Client: The target is a carrier domain-containing protein from Streptomyces.

Target sequence: MTMTTTQLEQQILDHLREQYAAPPESTPETTFEALEYDSLVVVELSLSLGKMYAVELEDAEIKEAGSAAGLAALLLAKGVTGVTG

Starting nanobody: EVQLVESGGGLVQAGESLRLSCAASGSIFDIRRYGWYRQPPGKQREGVAAIGVDGGPVYAESVKGRFAISKANAKNTVYLQMNSLRPEDTAVYYCKVGQRYGFYWGQGTQVTVSS

Computed backbone of the complex, before any changes:
Amino acid sequence: MTMTTTQLEQQILDHLREQYAAPPESTPETTFEALEYDSLVVVELSLSLGKMYAVELEDAEIKEAGSAAGLAALLLAKGVTGVTG
Amino acid sequence: EVQLVESGGGLVQAGESLRLSCAASGSIFDIRRYGWYRQPPGKQREGVAAIGVDGGPVYAESVKGRFAISKANAKNTVYLQMNSLRPEDTAVYYCKVGQRYGFYWGQGTQVTVSS
Repeated sequence: MTMTTTQLEQQILDHLREQYAAPPESTPETTFEALEYDSLVVVELSLSLGKMYAVELEDAEIKEAGSAAGLAALLLAKGVTGVTG
Repeated sequence: EVQLVESGGGLVQAGESLRLSCAASGSIFDIRRYGWYRQPPGKQREGVAAIGVDGGPVYAESVKGRFAISKANAKNTVYLQMNSLRPEDTAVYYCKVGQRYGFYWGQGTQVTVSS
């Protein structure tokens, strides 16, 4: 039930590819700016990831995280060990 | 390639309503989300509303309670119902469609709300 940082990064990246049009060449380090994500996508991510991982996420935290790798670090800091949902 | 056709823009008086439509065609196989964005005169483009396959609609705070996004998946079409329009809603409105690995933008339709 415990996921590594890399596994969590990949899970988040897969979500971005499936639901938010991240291209196939994207990596966990690809920035939201490079993906052309706007403030509306940030709001959507706060809600979808919050539900997916059962944590509270603020729009500002998503923006500061800036990438799938940043989101994985944020979720680990909040105590997430895997998908609850 | 995906082609987006927007319609429904125009000139209206404050307090009136408009309904925007955006139909997607071309290389469509799995639209995951629709969005409406607007660019007010002299300002940056901003998000207005979005709706996805797994979630209910999200709205910019400035339009909550007045605007409603909806979709007709069988027609690959998204709508924006704009009620209680205000002069500050004046903008070019763009639809945005996301499918796996790509976003696509419409050309925009002008909405002008006079006081």

Consultant: All structures and binding outcomes here are computer predictions, not measurements.

Client: Numbering each chain sequentially, what does the binder mutation Val53Ile do?

Consultant: It is predicted to leave binding about the same. Val53, in CDR2, only grazes the target's Gln19, and the slightly larger isoleucine does likewise. The starting design remains the baseline, the best design so far, on which each trial builds.

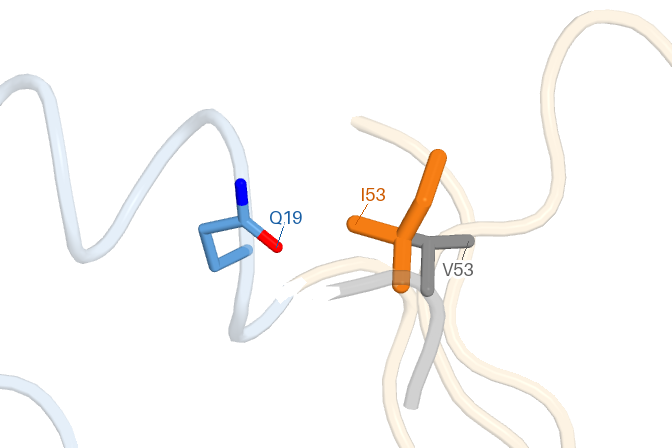
Val53Ile beside target Gln19, with the old side chain in gray, the new one in orange and the target in blue. Throughout, dashed lines are the polar contacts of just the one model drawn; the text goes by what most predictions agree on, which may be fewer bonds.

Client: What about Arg32Ile/Val53Ser/Phe103Met?

Consultant: That combination is expected to hurt. In the baseline, Arg32 in CDR1 rests against the target's Gln19, and Phe103 in CDR3 lies against target Tyr20 and Ala21. The variant has no reliable placement, so its contacts are unknown. Losing a positive charge or an aromatic ring could matter, but the effects can't be separated.

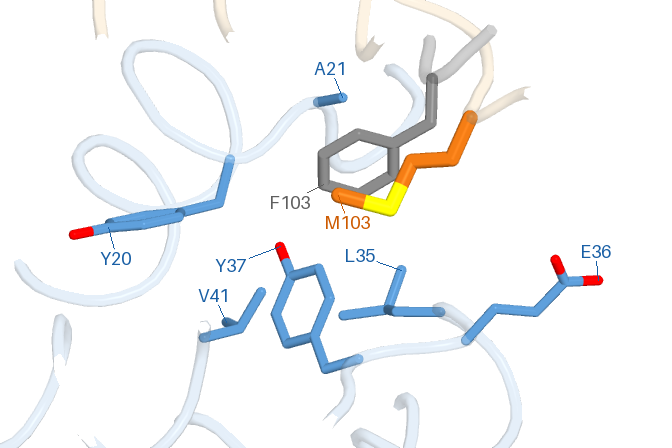
Phe103Met with target residues including Tyr20, Ala21 and Tyr37.

Client: And Arg33Asn/Asp54Gly/Gly102Ile?

Consultant: This trial is predicted to weaken binding. The binder's Arg33 sits against target Tyr20 and forms a salt bridge with target Glu44, whereas Asp54 has no lasting contact and Gly102 just brushes target Ala21. A short, neutral asparagine cannot keep that bridge. This is a plausible cause, though the mutations come together and the new pose is uncertain.

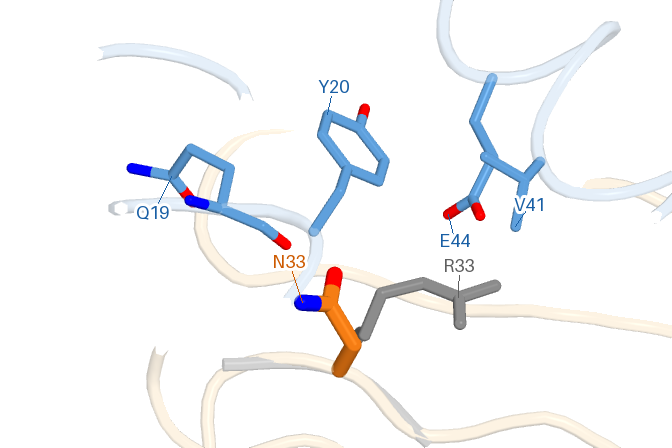
Arg33Asn, overlaid on the baseline pose, near target Tyr20 and Glu44.

Client: How does Arg100Asp fare alone?

Consultant: Weaker binding is predicted. Arg100, in CDR3, forms a salt bridge with the target's Glu18. Aspartate would put a negative charge near that glutamate, so repulsion is a reasonable inference, although there is no dependable pose to confirm it.

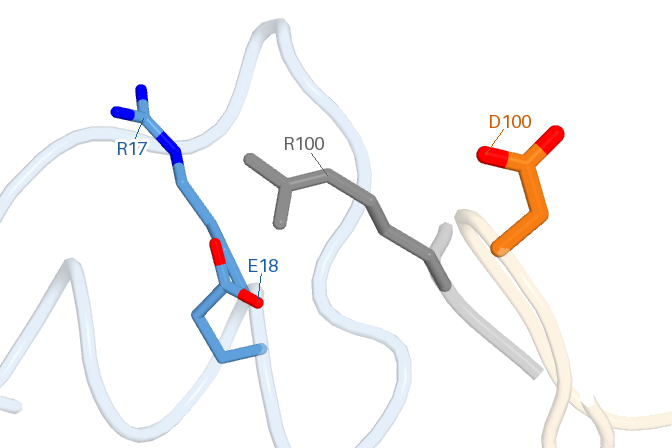
Arg100Asp, superimposed on the baseline pose, beside target Arg17 and Glu18.

Client: What happens with Val58Leu?

Consultant: It is expected to hurt. Val58, in CDR2, nestles against Leu40, Val43 and Glu44 on a target helix. Leucine is also hydrophobic, but it is longer and branches farther from the backbone. The variant can't be placed with confidence, so I can only infer that valine's compact shape suits this spot.

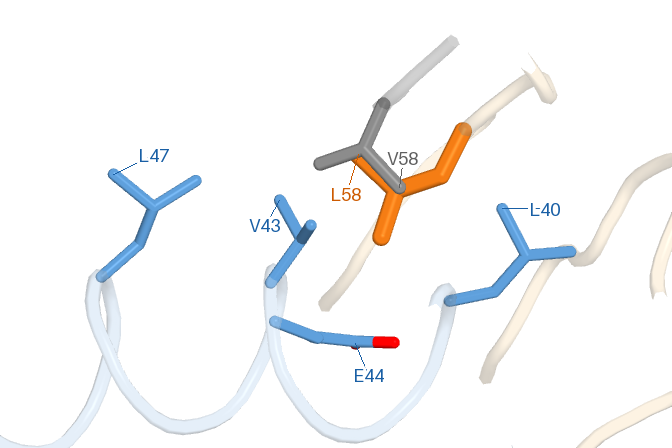
Val58Leu with target Leu40, Val43, Glu44 and Leu47.

Client: What comes of Arg32Gln/Asp54Val/Arg100Trp?

Consultant: Together they are predicted to weaken binding. The binder gives up Arg100's salt bridge to target Glu18 and alters the residue lying against target Gln19, and no clear binding arrangement emerges. Removing both arginines near an acidic side chain may be costly, but this trial singles out neither.

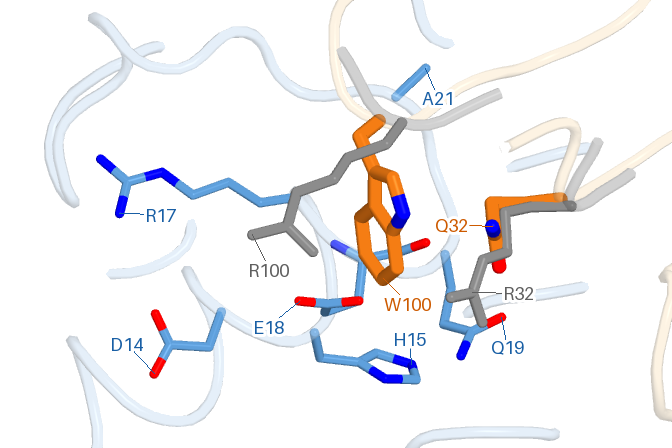
Arg100Trp and Arg32Gln, overlaid on the baseline pose, near target Arg17, Glu18 and Gln19.

Client: And Val58Asn/Gln99Ile/Gly102Ile?

Consultant: This set is expected to hurt. Asparagine puts a polar amide where Val58 meets the target's hydrophobic Leu40 and Val43, which looks like a poor match. In CDR3, Gln99 and Gly102 only skim target Ala21, but replacing a glycine with bulky isoleucine could also disturb the loop. Without a trustworthy pose, both explanations stay open.

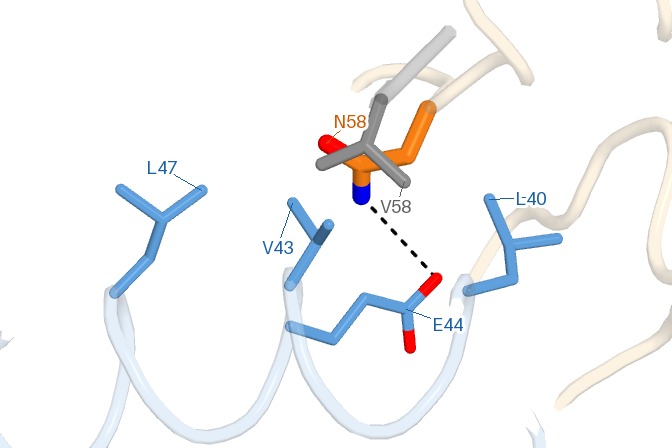
Val58Asn with target Leu40, Val43, Glu44 and Leu47.

Client: What does Val53Leu do?

Consultant: Predicted binding is essentially unchanged. Leucine makes the same glancing contact with target Gln19 as valine. Elsewhere, the binder's Arg33 gains packing against target Glu44, without evident benefit. Position 53 seems peripheral, and the baseline keeps its valine.

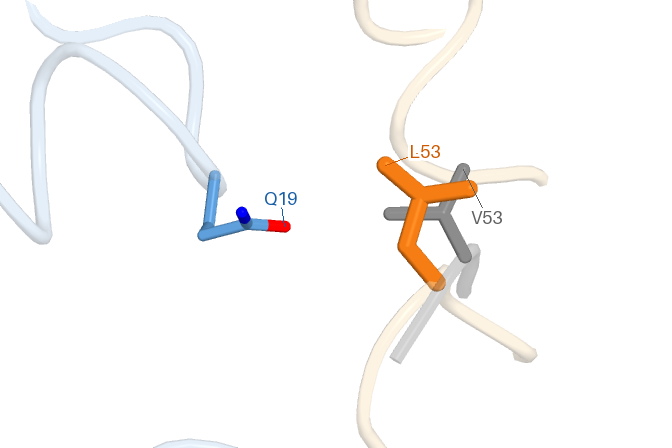
Val53Leu beside target Gln19.

Client: What about Arg100Trp by itself?

Consultant: It is predicted to weaken binding, even without its earlier companions. Tryptophan cannot replace the salt bridge to target Glu18, and its large, rigid ring may be awkward in this loop. The variant's placement is too uncertain to tell lost charge from poor fit.

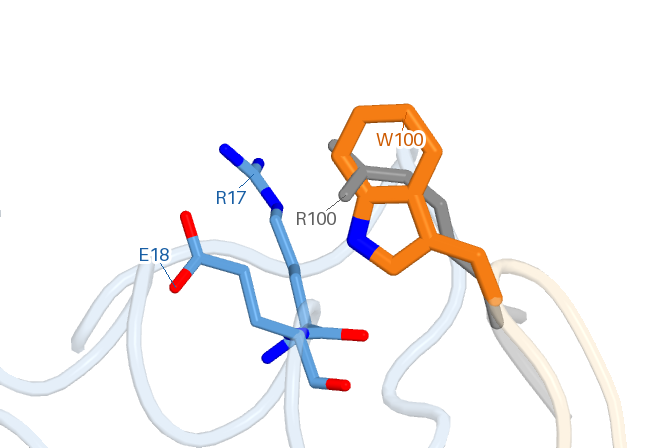
Arg100Trp beside target Arg17 and Glu18.

Client: And Arg32Trp?

Consultant: That is expected to hurt as well. Arg32 lies against the target's Gln19, next to the acidic Glu18. A flexible, positive side chain probably suits that polar patch better than a broad aromatic one, though tryptophan's own contacts are unresolved.

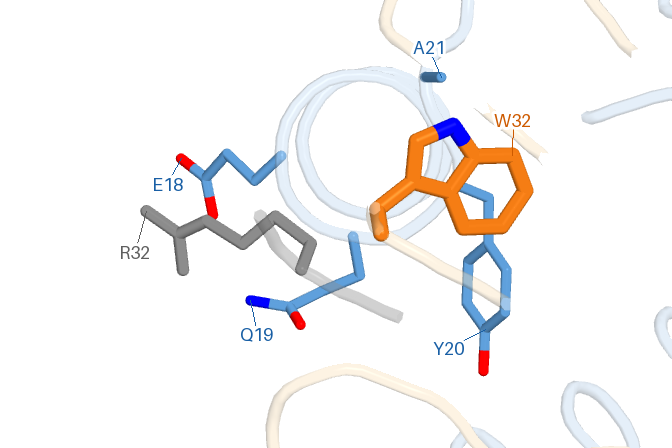
Arg32Trp with target Glu18, Gln19, Tyr20 and Ala21.

Client: How does Arg32Ser/Arg33Trp/Tyr101Trp turn out?

Consultant: The prediction is weaker binding, with no settled pose. Each mutation replaces an interface residue: Arg32 meets target Gln19, Arg33 pairs with target Glu44, and Tyr101 lies against target Arg17, Pro23 and Pro24. Position 101 stays aromatic but grows, while CDR1 loses positive charge, and any of these changes could contribute.

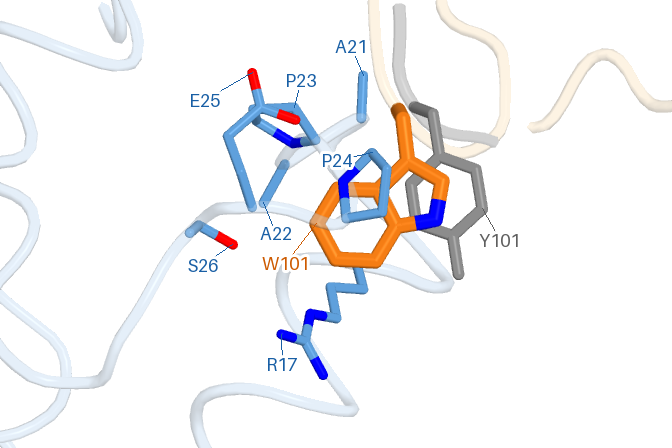
Tyr101Trp, superimposed on the baseline pose, near target Arg17, Pro23 and Pro24.

Client: What does Gln99Val do?

Consultant: It is predicted to strengthen binding greatly, and this variant becomes the baseline. The contacts don't explain so large a gain. Gln99 grazes target Ala21, and valine merely grazes Ala21 and Arg17. Elsewhere, binder Arg33 gains packing against target Glu44, while Lys96 loses its salt bridge to target Asp38 and Phe103 its packing against target Tyr20. Valine branches close to the backbone and restricts its motion, so it may favor a useful CDR3 shape.

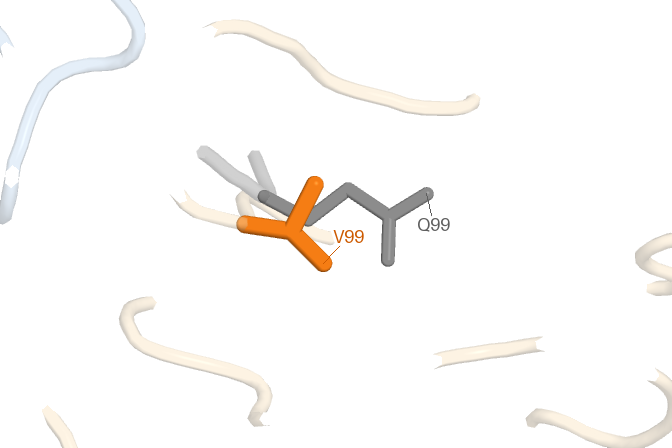
Gln99Val, with no target residue near enough to be drawn.

Client: With Val99 in place, what about Arg32Asn/Gly52Tyr/Phe103His?

Consultant: That is expected to hurt badly. In this baseline, Arg32 lies against target Glu18 and Gln19 and forms a salt bridge with Glu18, which asparagine cannot make. Histidine offers target Ala21 a more polar ring than Phe103 does, and tyrosine adds bulk where Gly52 has no regular contact. The variant can't be reliably positioned, so the blame stays unassigned.

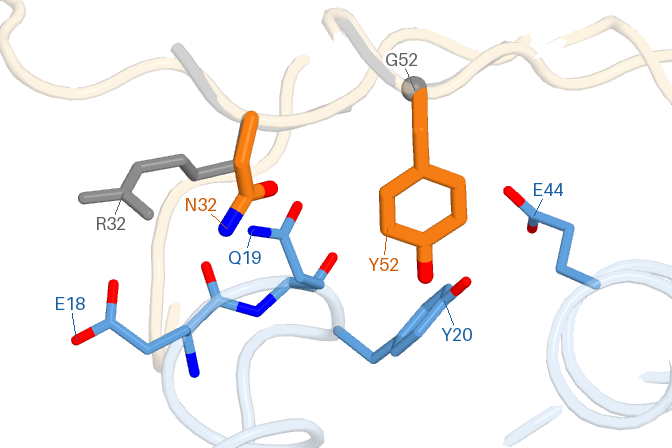
Arg32Asn and Gly52Tyr, overlaid on the baseline pose, with target Glu18, Gln19, Tyr20 and Glu44.

Client: And Arg32Leu/Ala50Thr/Tyr59Met?

Consultant: Binding is predicted to weaken sharply. Leucine also removes Arg32's charge pairing with target Glu18. In CDR2, Ala50 lightly touches target Leu40 and Glu44, and Tyr59 brushes Leu40, but the replacements' contacts are unknown because no convincing pose emerges. The lost arginine is a suspect, though the CDR2 mutations may matter too.

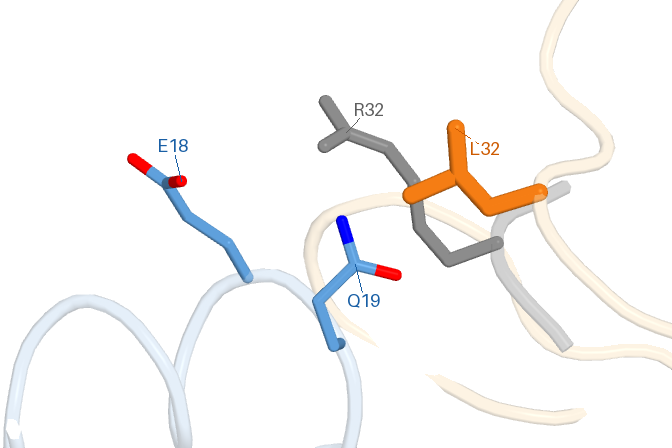
Arg32Leu beside target Glu18 and Gln19.

Client: What happens with Arg100Pro?

Consultant: It is expected to help, and it joins Val99 in the baseline. Proline keeps arginine's packing against target Glu18 but gives up the salt bridge. The binder's Arg32 also loses its bridge to Glu18, and Tyr101 its packing against target Pro23, so the contacts alone don't account for the gain.

Proline's ring constrains the backbone and may hold CDR3 in a favorable shape, as aspartate and tryptophan would not. A positive charge is evidently dispensable here with Val99 present. The earlier substitutions sit next to Gln99, however, so the comparison is imperfect.

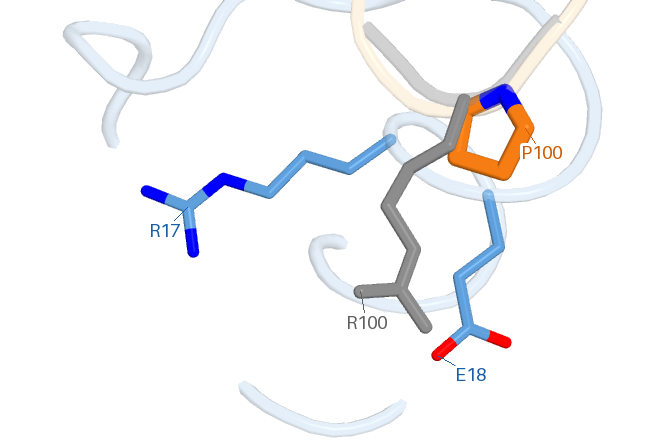
Arg100Pro beside target Arg17 and Glu18.

Client: What about Ile28Thr/Gly98Met/Gly102Ala?

Consultant: This trial is predicted to strengthen binding, and all three mutations are kept. Gly98 has no consistent target contact, whereas methionine lies against the target's Tyr20 and Ala21. Position 28 makes no steady contact either way, and Ala102 skims target Ala21 just as glycine does. The binder's Arg32 also regains its salt bridge to target Glu18. A flexible hydrophobic side chain covering a ring and a methyl group is an appealing explanation, but no trial isolates Met98.

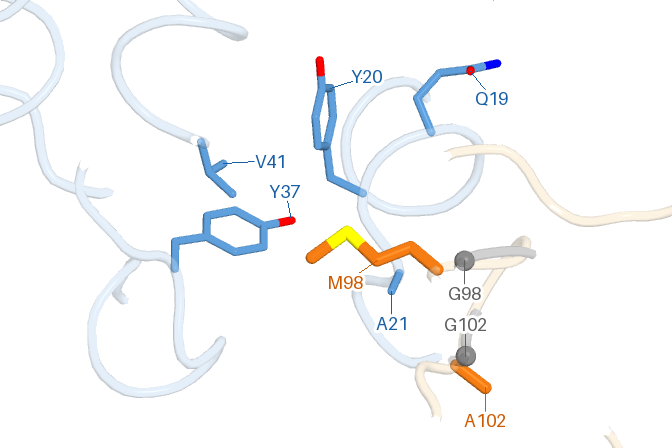
Gly98Met and Gly102Ala with target residues including Tyr20, Ala21 and Tyr37.

Client: Which design is best overall?

Consultant: The one carrying Ile28Thr/Gly98Met/Gln99Val/Arg100Pro/Gly102Ala. It is predicted to bind far more strongly than the starting nanobody, and its interface is modelled with confidence.

Final sequence: EVQLVESGGGLVQAGESLRLSCAASGSTFDIRRYGWYRQPPGKQREGVAAIGVDGGPVYAESVKGRFAISKANAKNTVYLQMNSLRPEDTAVYYCKVMVPYAFYWGQGTQVTVSS

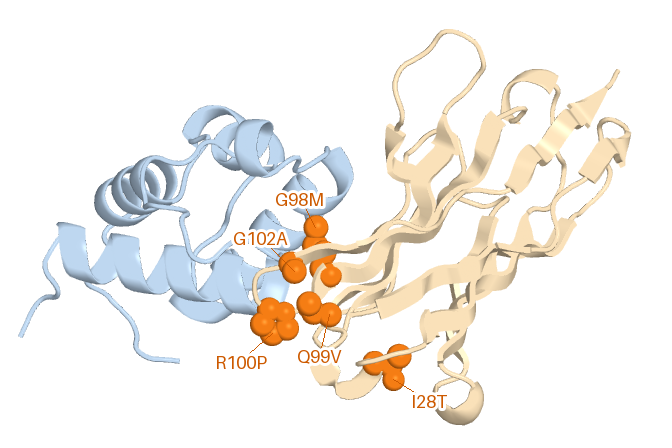
The whole final complex, with the target in pale blue, the binder in pale orange and side chains that differ from the start as orange spheres.

Client: So what does this target want from a binder?

Consultant: The predictions favor long, positive side chains in CDR1 facing the target's glutamates. Arg32 forms a salt bridge with target Glu18 and a hydrogen bond to its backbone, while Arg33 pairs with target Glu44 and leans on Tyr20. The binder's framework Tyr37 hydrogen-bonds to target Asp38, and compact Val58 fits against target Leu40 and Glu44.

In CDR3, they favor Val99 and Pro100, possibly for loop shape, with hydrophobic or aromatic neighbors. Met98 covers target Tyr20 and Ala21, and Phe103 also meets Ala21. Tyr101 rests against target Arg17 and Pro24, with a backbone-to-backbone hydrogen bond to Arg17.

They disfavor tryptophan at binder position 32, leucine at 58, and aspartate or tryptophan at 100, at least in the starting design. Combinations that replace Arg32, Arg33, Val58, Tyr101 or Phe103 are also expected to hurt, though individual blame is uncertain, and a slightly larger hydrophobic residue at 53 offers no predicted gain.